Target, a DksA C4-type domain-containing protein from Bacillales: MDMNTNEIYSELRKTKQELLQRLEDHNGSPLVKPYILGELKDIESALNKLEKGTFGTCEISGEILPQDLLALIPILKSVEDCQTIRYFFRKT

Starting binder, a nanobody of 123 residues: EVQLVESGGGLVQPGGSLRLSCAASGFTFSDYRMSWVRQAPGKGLEWIGRISSSGIALYNPSLESLVTISRDNSKNTLYLQMNSLRAEDTATYYCARDLGFRILATLELMDYWGQGTTVTVSS

Backbone model:
């Protein structure tokens, strides 16, 4: 677990609060609601992993996921997700 | 209330460089990801990139070689450095607070936007 997990946890928690508030305030636009709900599901999964101590491991294989990618996209779940990112952004 | 104010736009010659700024207020800037998005005249919105709260940036691959996103959390300011500008980079540039974490940007999850600053690349 890298030393930045407290920052990741704070970012995820704050974003969860904002998204929940948008769901409560006027129910949001019907066009936006599915995006909010999908994002909340991924955020809650990542928060749960941080609380259980399993953050940063592949859900399928148990392998350690790259720390640089997790700092960028803390909702990553698997090695396959990381391969997709590296395919799009090979020069980094 | 949340405010984002872009600045630094203007007329620039092809091949030139420009740095845009986005001043944030009304929220704890250091807790949120931020994105830059642009819109060329008569075109749709094009996501440029996102920067994490700690300063790590993810870019639209088509623009990666042209732009650098940075932030100064002590000054509540987001930056977009653009180099080797071309006529097709003429656009209004917006900063936005981004509530999304996914690889592909979701404009619908950008909840606050600035008014935009216009960049014109013309000889």
């Amino acid at each position: 677990m890298d030393m930045n997990t407290n920052e990741i946890y704070s970012e995820l928690r704050k974003t969860k609060q904002e998204l929940l508030q948008r769901l409560e305030d006027h129910n949001g636009s019907p066009l936006v609601k599915p995006y909010i709900l999908g994002e909340l599901k991924d955020i809650e999964s990542a928060l749960n992993k941080l609380e259980k101590g399993t953050f940063g491991t592949c859900e399928i294989s148990g392998e350690i996921l790259p720390q640089d990618l997790l700092a960028l996209i803390p909702i990553l779940k698997s090695v396959e997700d990381c391969q997709t990112i590296r395919y799009f952004f090979r020069k980094t | 209330e949340v405010q984002l104010v872009e600045s630094g736009g203007g007329l620039v010659q092809p091949g030139g460089s420009l740095r845009l700024s986005c001043a944030a207020s009304g929220f704890t800037f250091s807790d949120y990801r931020m994105s830059w998005v642009r819109q060329a005249p008569g075109k749709g919105l094009e996501w440029i990139g996102r920067i994490s709260s700690s300063g790590i940036a993810l870019y639209n691959p088509s623009l990666e070689s042209l732009v650098t996103i940075s932030r100064d959390n002590s000054k509540n300011t987001l930056y977009l450095q653009m180099n080797s500008l071309r006529a097709e980079d003429t656009a209004t540039y917006y900063c936005a607070r981004d509530l999304g974490f996914r690889i592909l940007a979701t404009l619908e999850l950008m909840d606050y936007w600035g008014q935009g600053t216009t960049v014109t690349v013309s000889s």

The site is mostly helical. One stretch of the target presents Glu11, Lys14, Thr15, Glu18 and Leu19, and another presents Tyr35, Ile36, Glu39, Asp42 and Ile43. A hydrophobic run from Leu72 to Ile75, largely loop, adds further surface, as do Ile85, Phe88 and Phe89. The nanobody meets this mix of charged and nonpolar groups mainly through its binding loops, CDR1, CDR2 and CDR3.

All structures and binding changes here are computed rather than measured, and reflect how a structure prediction model rates each variant's interface. Residues are numbered sequentially along each chain, not by an antibody scheme. Each candidate makes one edit to the working design, meaning the best binder so far, and is compared with it.

What happens when the binder's CDR3 trades a ring for a branched side chain, Phe101 to Leu?

Result: The candidate is predicted to bind worse and is set aside. Phe101 nestles among the target's Glu11, Leu12, Thr15, Ile43, Pro74 and Ile75, with a backbone hydrogen bond to Glu39. Leucine keeps most of this but no longer reaches Glu11 or Thr15, suggesting that it underfills the pocket. The binder also loses Asp31's salt bridge to target Lys14 and Leu99's contact with target Thr15.

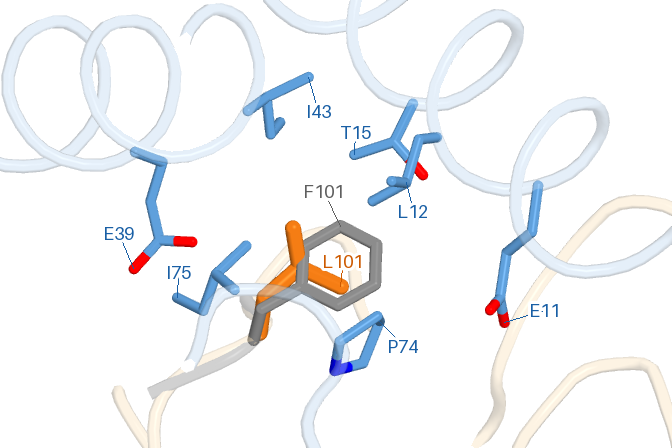
Phe101 to Leu, with the old side chain gray, the new one orange, and target residues including Glu11, Thr15 and Ile43 blue. These views use one predicted model apiece and draw its polar contacts as dashes; the text counts only contacts that most of the models share.

How does an acidic residue fare in CDR3, with Leu99 to Asp?

Result: This is a large predicted loss, so Leu99 stays. The leucine lies against the target's Thr15, Glu18 and Leu19, whereas the aspartate variant cannot be placed reliably. The edit probably removes nonpolar packing while bringing a negative charge close to Glu18.

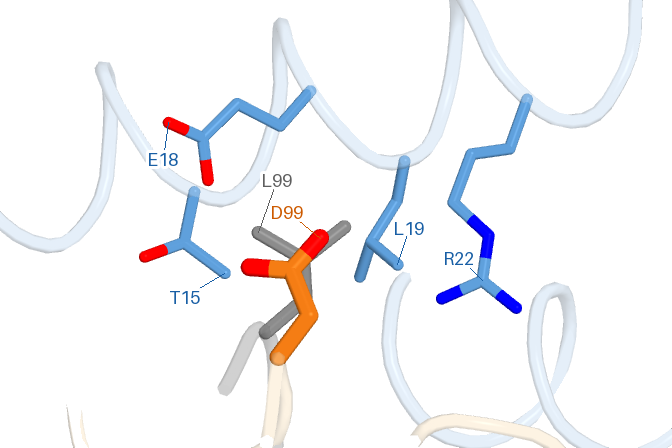
Leu99 to Asp, shown with target Thr15, Glu18, Leu19 and Arg22.

What does a positive charge do farther along CDR3, with Leu109 to Lys?

Result: It is predicted to be strongly deleterious and is dropped. Leu109 rests on the target's Tyr35, Ile36 and Glu39. No dependable structure emerges for lysine, but the nearby glutamate apparently cannot compensate for putting a charge on a largely hydrophobic patch.

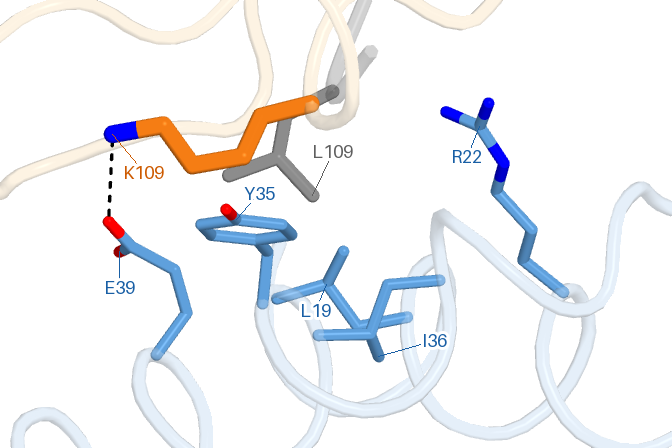
Leu109 to Lys, beside target Tyr35, Ile36 and Glu39.

How does a differently branched side chain perform, with Phe101 to Ile?

Result: The edit is predicted to be harmful, and Phe101 remains. Isoleucine holds the backbone hydrogen bond to target Glu39 and contacts Asp42, Ile43 and Ile75, but gives up Glu11, Leu12, Thr15 and Pro74. Elsewhere, binder Leu58 and Tyr59 gain contacts around target Phe88, while binder Pro61 leaves target Phe89. These shifts seem not to offset a less completely filled pocket.

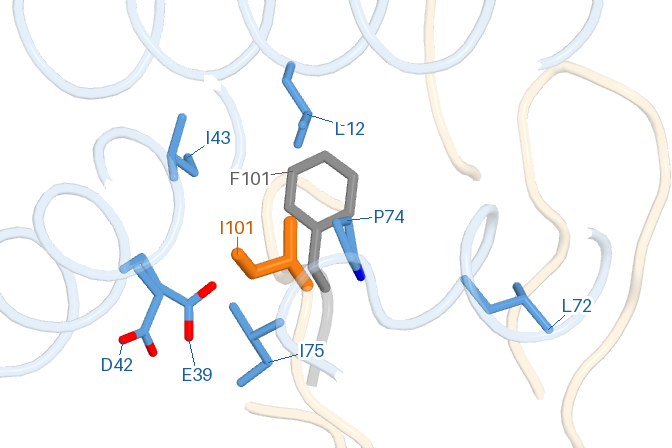
Phe101 to Ile, among target Glu39, Asp42, Ile43 and Ile75.

What comes of adding bulk in CDR2, with Ala57 to Ile?

Result: The edit is predicted to be neutral and is not carried forward. Alanine only grazes target Leu72, and isoleucine merely brushes that residue and the target's last residues, Arg90, Lys91 and Thr92. New contacts from binder Ile56 to target Met1 and from binder Pro61 to target Phe88 bring no evident advantage.

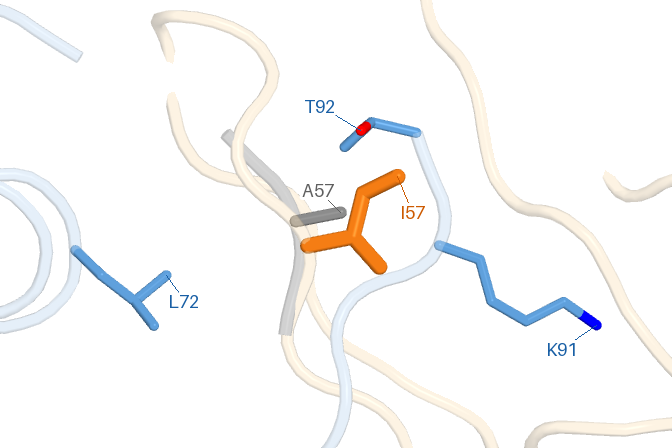
Ala57 to Ile, with target Leu72, Lys91 and Thr92.

How does the interface respond to an aromatic ring, with Leu109 to Tyr?

Result: This candidate is predicted to bind far worse and is discarded. Leucine's contacts with target Tyr35, Ile36 and Glu39 give way to a complex too uncertain to interpret. Taken with the lysine result, this suggests that the patch prefers a compact, nonpolar side chain.

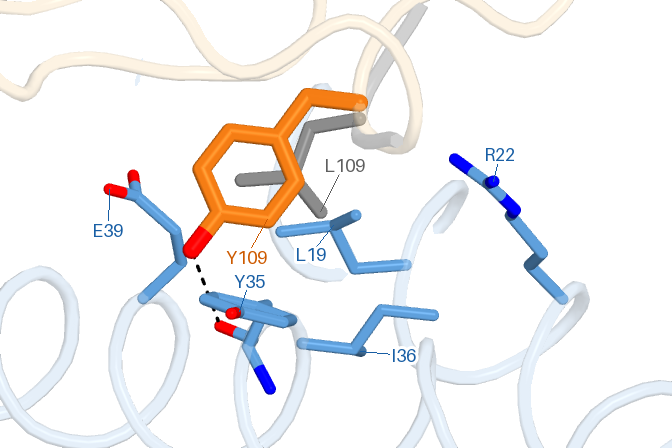
Leu109 to Tyr, near target Leu19, Tyr35, Ile36 and Glu39.

With target glutamates nearby, what is the effect of Phe101 to Lys?

Result: A large loss is predicted, and the working design is unchanged. The model finds no convincing arrangement for this variant. Although the target's Glu11 and Glu39 border the phenylalanine's pocket, its Leu12, Ile43, Pro74 and Ile75 are nonpolar, and burying a charge among them is likely to be costly.

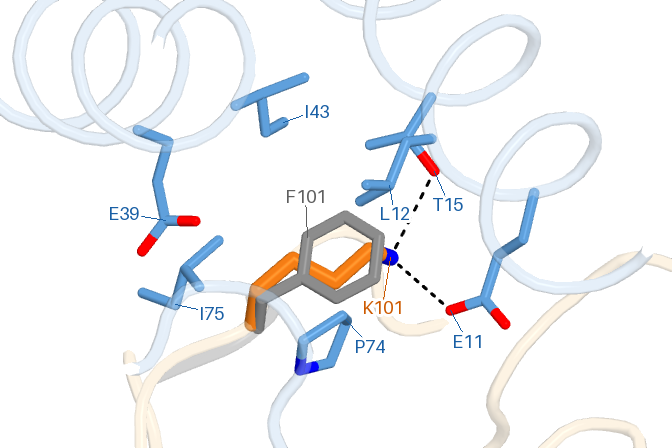
Phe101 to Lys, with target Glu11, Leu12, Glu39 and Ile43.

What follows from removing a negative charge in CDR1, with Asp31 to His?

Result: The edit is predicted to be harmless, but offers no gain and is not kept. Aspartate both touches target Lys14 and forms a salt bridge with it, while histidine keeps only the touch. That charge pair therefore seems to contribute little, as is common for salt bridges open to water.

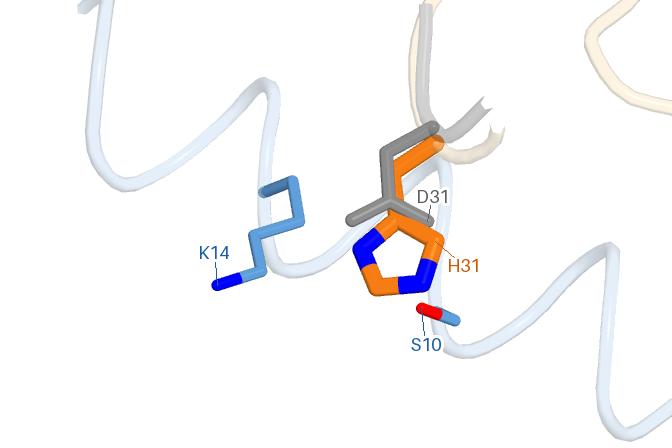
Asp31 to His, alongside target Ser10 and Lys14.

Also in CDR1, how does Arg33 to Tyr turn out?

Result: It is predicted to be deleterious, so the arginine stays. Arg33 forms a salt bridge with target Glu11 and a hydrogen bond to Thr15. The tyrosine variant's placement is uncertain, but a neutral, rigid ring cannot reproduce the charge pairing, which may account for the loss.

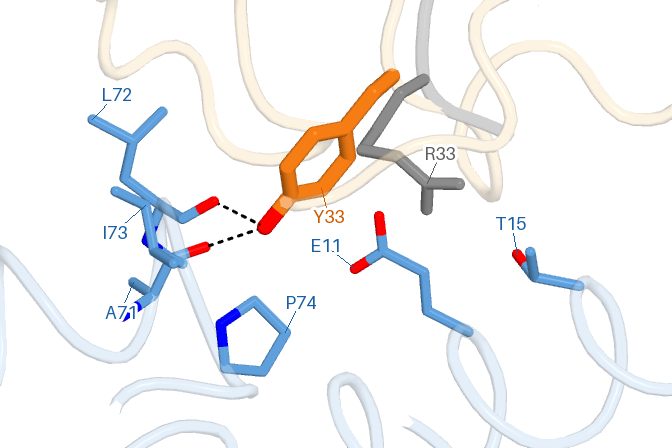
Arg33 to Tyr, shown with target Glu11, Thr15, Ala71 and Leu72.

What does a larger side chain bring, with Leu99 to Tyr?

Result: The candidate is predicted to bind much worse and is rejected. Leucine fits against target Thr15, Glu18 and Leu19, but tyrosine yields no trustworthy complex. Since aspartate also fares badly, the position probably needs moderate size as well as nonpolar character.

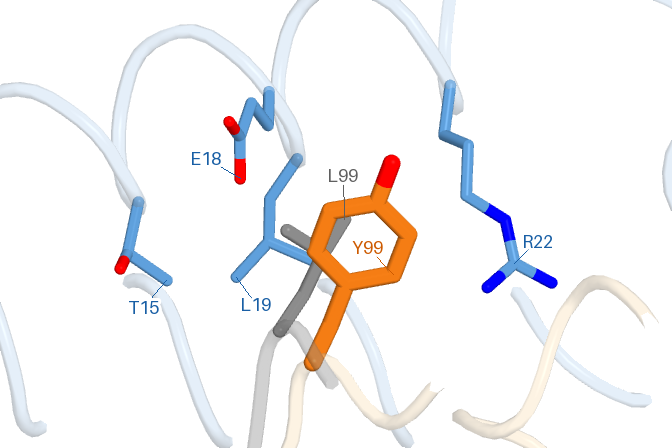
Leu99 to Tyr, beside target Thr15, Glu18, Leu19 and Arg22.

How does a short acidic side chain compare with the ring, in Phe101 to Asp?

Result: The edit is predicted to be very harmful and is not adopted. Its contacts cannot be read with confidence. Aspartate presumably forfeits the ring's broad hydrophobic contact and adds a negative charge near the target's Glu11 and Glu39.

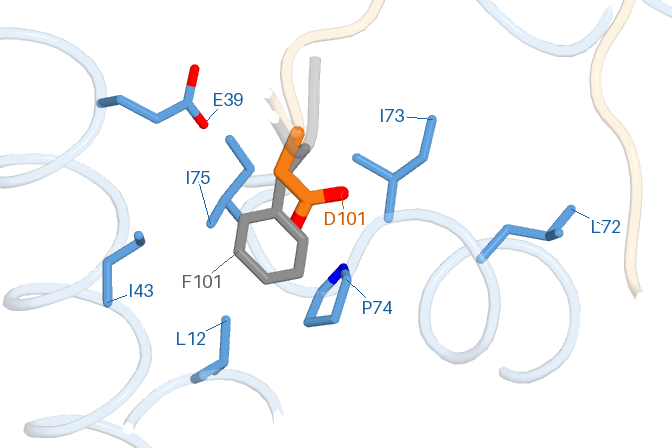
Phe101 to Asp, among target Leu12, Glu39, Ile43 and Pro74.

What happens when the next CDR3 residue is cut back, Arg102 to Ala?

Result: There is a predicted loss, and Arg102 is retained. Arginine forms salt bridges with target Glu39 and Asp42 and donates a hydrogen bond to the backbone of Gly38. Alanine only skims the target's Glu39 and Ile75, so the likely cost is leaving this acidic patch without its partner.

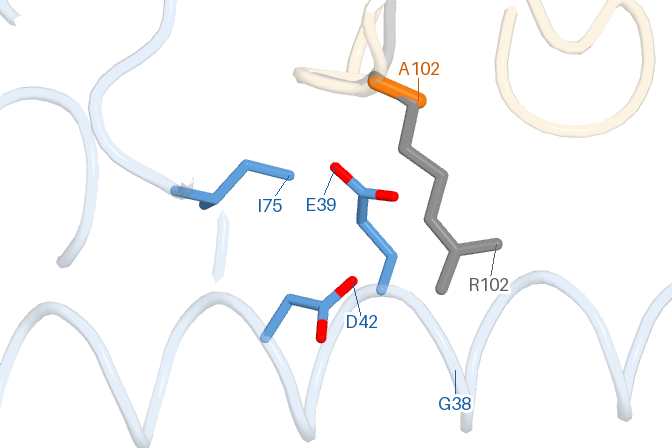
Arg102 to Ala, with target Gly38, Glu39, Asp42 and Ile75.

And what of a large, hydrogen-bonding replacement, Arg102 to Tyr?

Result: This candidate is also predicted to bind worse and is left behind. No reliable geometry shows what replaces arginine's bonds to target Gly38, Glu39 and Asp42. With both a small and a large neutral residue falling short, positive charge appears to matter more here than bulk.

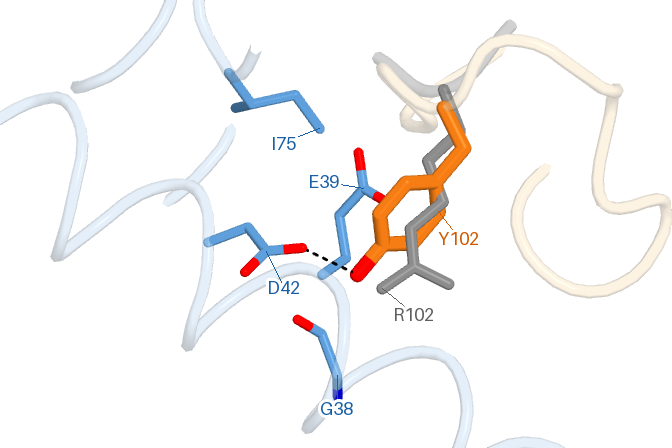
Arg102 to Tyr, near target Gly38, Glu39, Asp42 and Ile75.

What is the effect of trimming one carbon in CDR3, with Ile103 to Val?

Result: Predicted binding is about the same, and the working design keeps isoleucine. Valine preserves the contacts with target Ile73 and Ile85 and adds Phe88. Binder Leu104 also meets target Phe88, while binder Leu58 loses target Phe89. The packing seems to rearrange without needing isoleucine's full length.

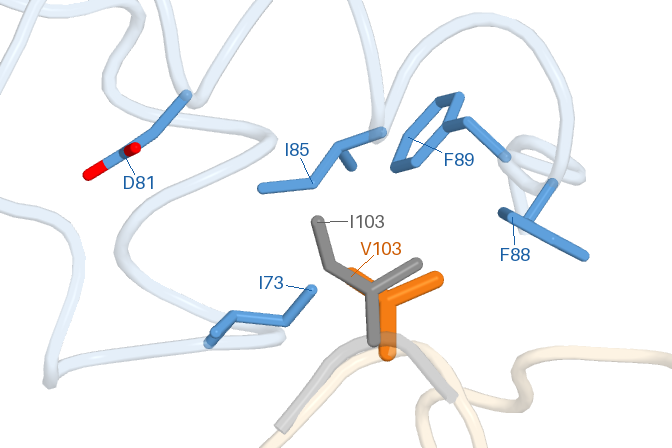
Ile103 to Val, shown with target Ile73, Ile85, Phe88 and Phe89.

What does a hydroxyl on the ring do, with Phe101 to Tyr?

Result: The edit is predicted to be neutral and is not taken up. Tyrosine retains all of phenylalanine's contacts and adds a hydrogen bond to target Glu11. Elsewhere, binder Glu64 meets target Arg90, and binder Asp31 loses its salt bridge. The aromatic ring appears to be what counts, and the new bond may only repay the cost of taking the hydroxyl out of water.

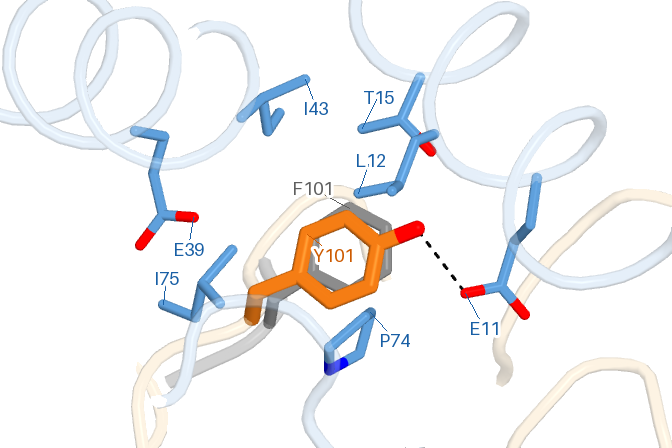
Phe101 to Tyr, among target Glu11, Leu12, Thr15 and Pro74.

How does one extra methyl group in CDR2 play out, with Ser52 to Thr?

Result: The edit is predicted to be beneficial, and this candidate becomes the working design. Serine makes only glancing contact with target Glu11 and Ala71, whereas threonine settles against Leu72. The added nonpolar contact plausibly explains the gain. Binder Asp31 loses its salt bridge to target Lys14, again suggesting that this pair is dispensable.

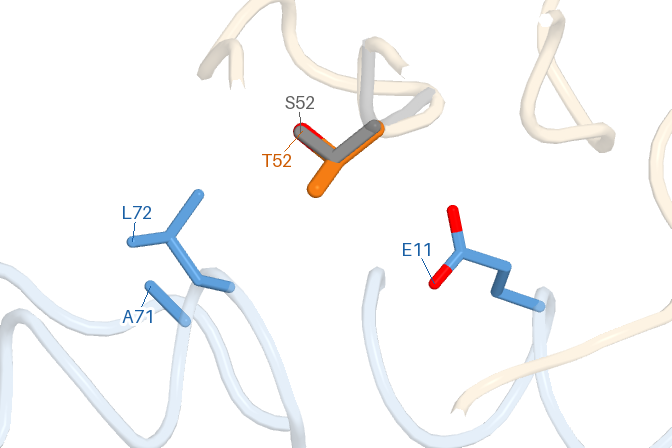
Ser52 to Thr, beside target Glu11, Ala71 and Leu72.

With Thr52 in the binder, what comes of Ile103 to Ala?

Result: The candidate is predicted to bind better, so Ala103 joins Thr52 in the working design. Before this edit, Ile103 contacts the target's Ile73, Ile85, Phe88 and Phe89, of which alanine keeps only Ile85 and Phe89. The contacts alone do not explain the gain. A smaller residue might ease crowding, although the milder trim to valine is neutral in the starting design.

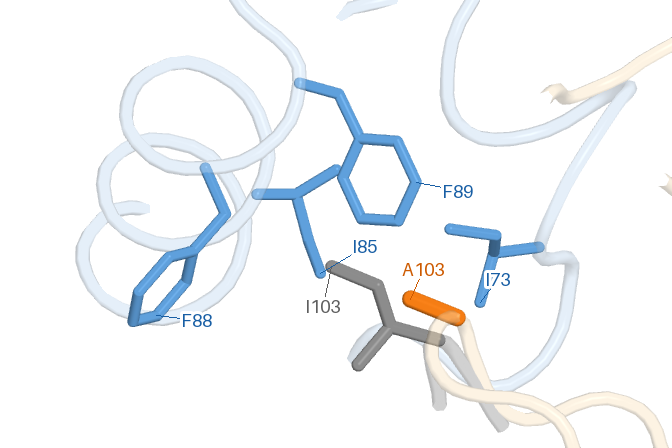
Ile103 to Ala, with target Ile73, Ile85, Phe88 and Phe89.

How does Phe101 to Leu behave in a binder carrying Thr52 and Ala103?

Result: Here it is predicted to be strongly harmful, and phenylalanine stays. Leucine again loses target Glu11 and Thr15. Binder Arg97 and Leu99 also lose packing against target Glu18 and Thr15, respectively. Binder Arg33 gains a hydrogen bond to target Thr15, and binder Arg102 gains contact with target Glu39 and Ile75, but these apparently cannot stand in for the ring.

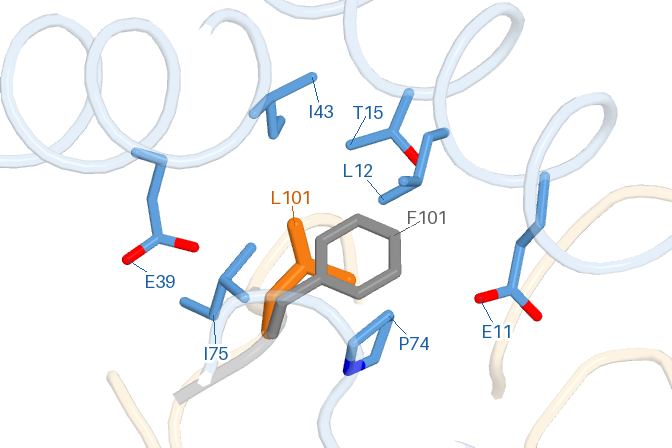
Phe101 to Leu, shown with target Glu11, Leu12, Thr15 and Ile43.

What happens when a CDR3 glycine acquires a side chain, with Gly100 to Phe?

Result: A large predicted loss rules this candidate out. Glycine scarcely meets target Glu39, and the phenylalanine variant has no well-defined placement. There may be no room for a ring, or the loop may depend on a backbone shape that glycine adopts easily.

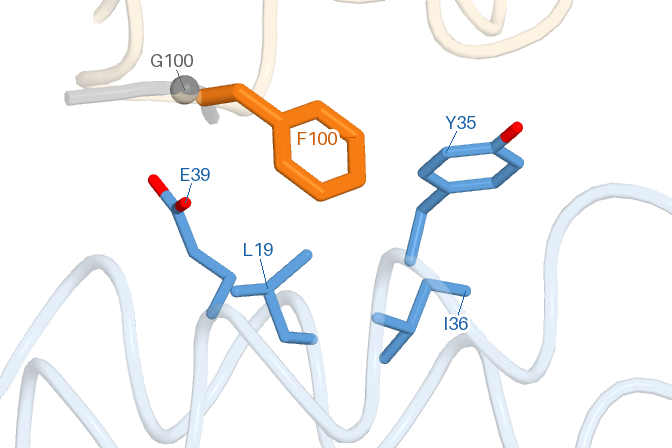
Gly100 to Phe, near target Leu19, Tyr35, Ile36 and Glu39.

The best design overall combines Ser52 to Thr with Ile103 to Ala. It is predicted to bind far better than the starting nanobody, and its interface is modelled with confidence.

Its sequence is: EVQLVESGGGLVQPGGSLRLSCAASGFTFSDYRMSWVRQAPGKGLEWIGRITSSGIALYNPSLESLVTISRDNSKNTLYLQMNSLRAEDTATYYCARDLGFRALATLELMDYWGQGTTVTVSS

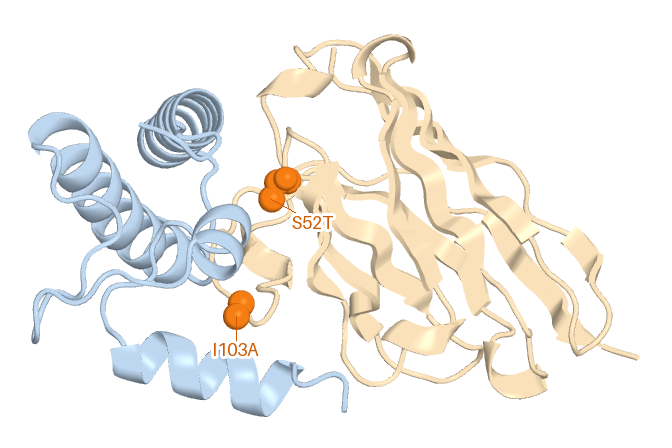
The whole final complex, with the target pale blue, the binder pale orange, and the edited side chains Thr52 and Ala103 as orange spheres.

For this target, the predictions favor an interface carried largely by CDR3. Binder position 101 needs an aromatic ring, Phe or Tyr, spanning the target pocket from Glu11 and Thr15 to Ile43, Pro74 and Ile75. Leucine is the best residue tried at binder position 99, against target Thr15, Glu18 and Leu19, and at binder position 109, against target Tyr35, Ile36 and Glu39. Arginines suit the acidic surroundings, with binder Arg33 pairing with target Glu11 and binder Arg102 with target Glu39 and Asp42.

Around that core, the predictions favor small side chains: threonine at binder position 52, near target Leu72, and alanine at binder position 103, against target Ile85 and Phe89. Binder positions 31 and 57 each tolerate the one substitution tried. The edits to avoid are a charged or aliphatic residue at 101, a charge or a bulky ring in place of Leu99 or Leu109, the removal of Arg33 or Arg102, and a large side chain in place of Gly100.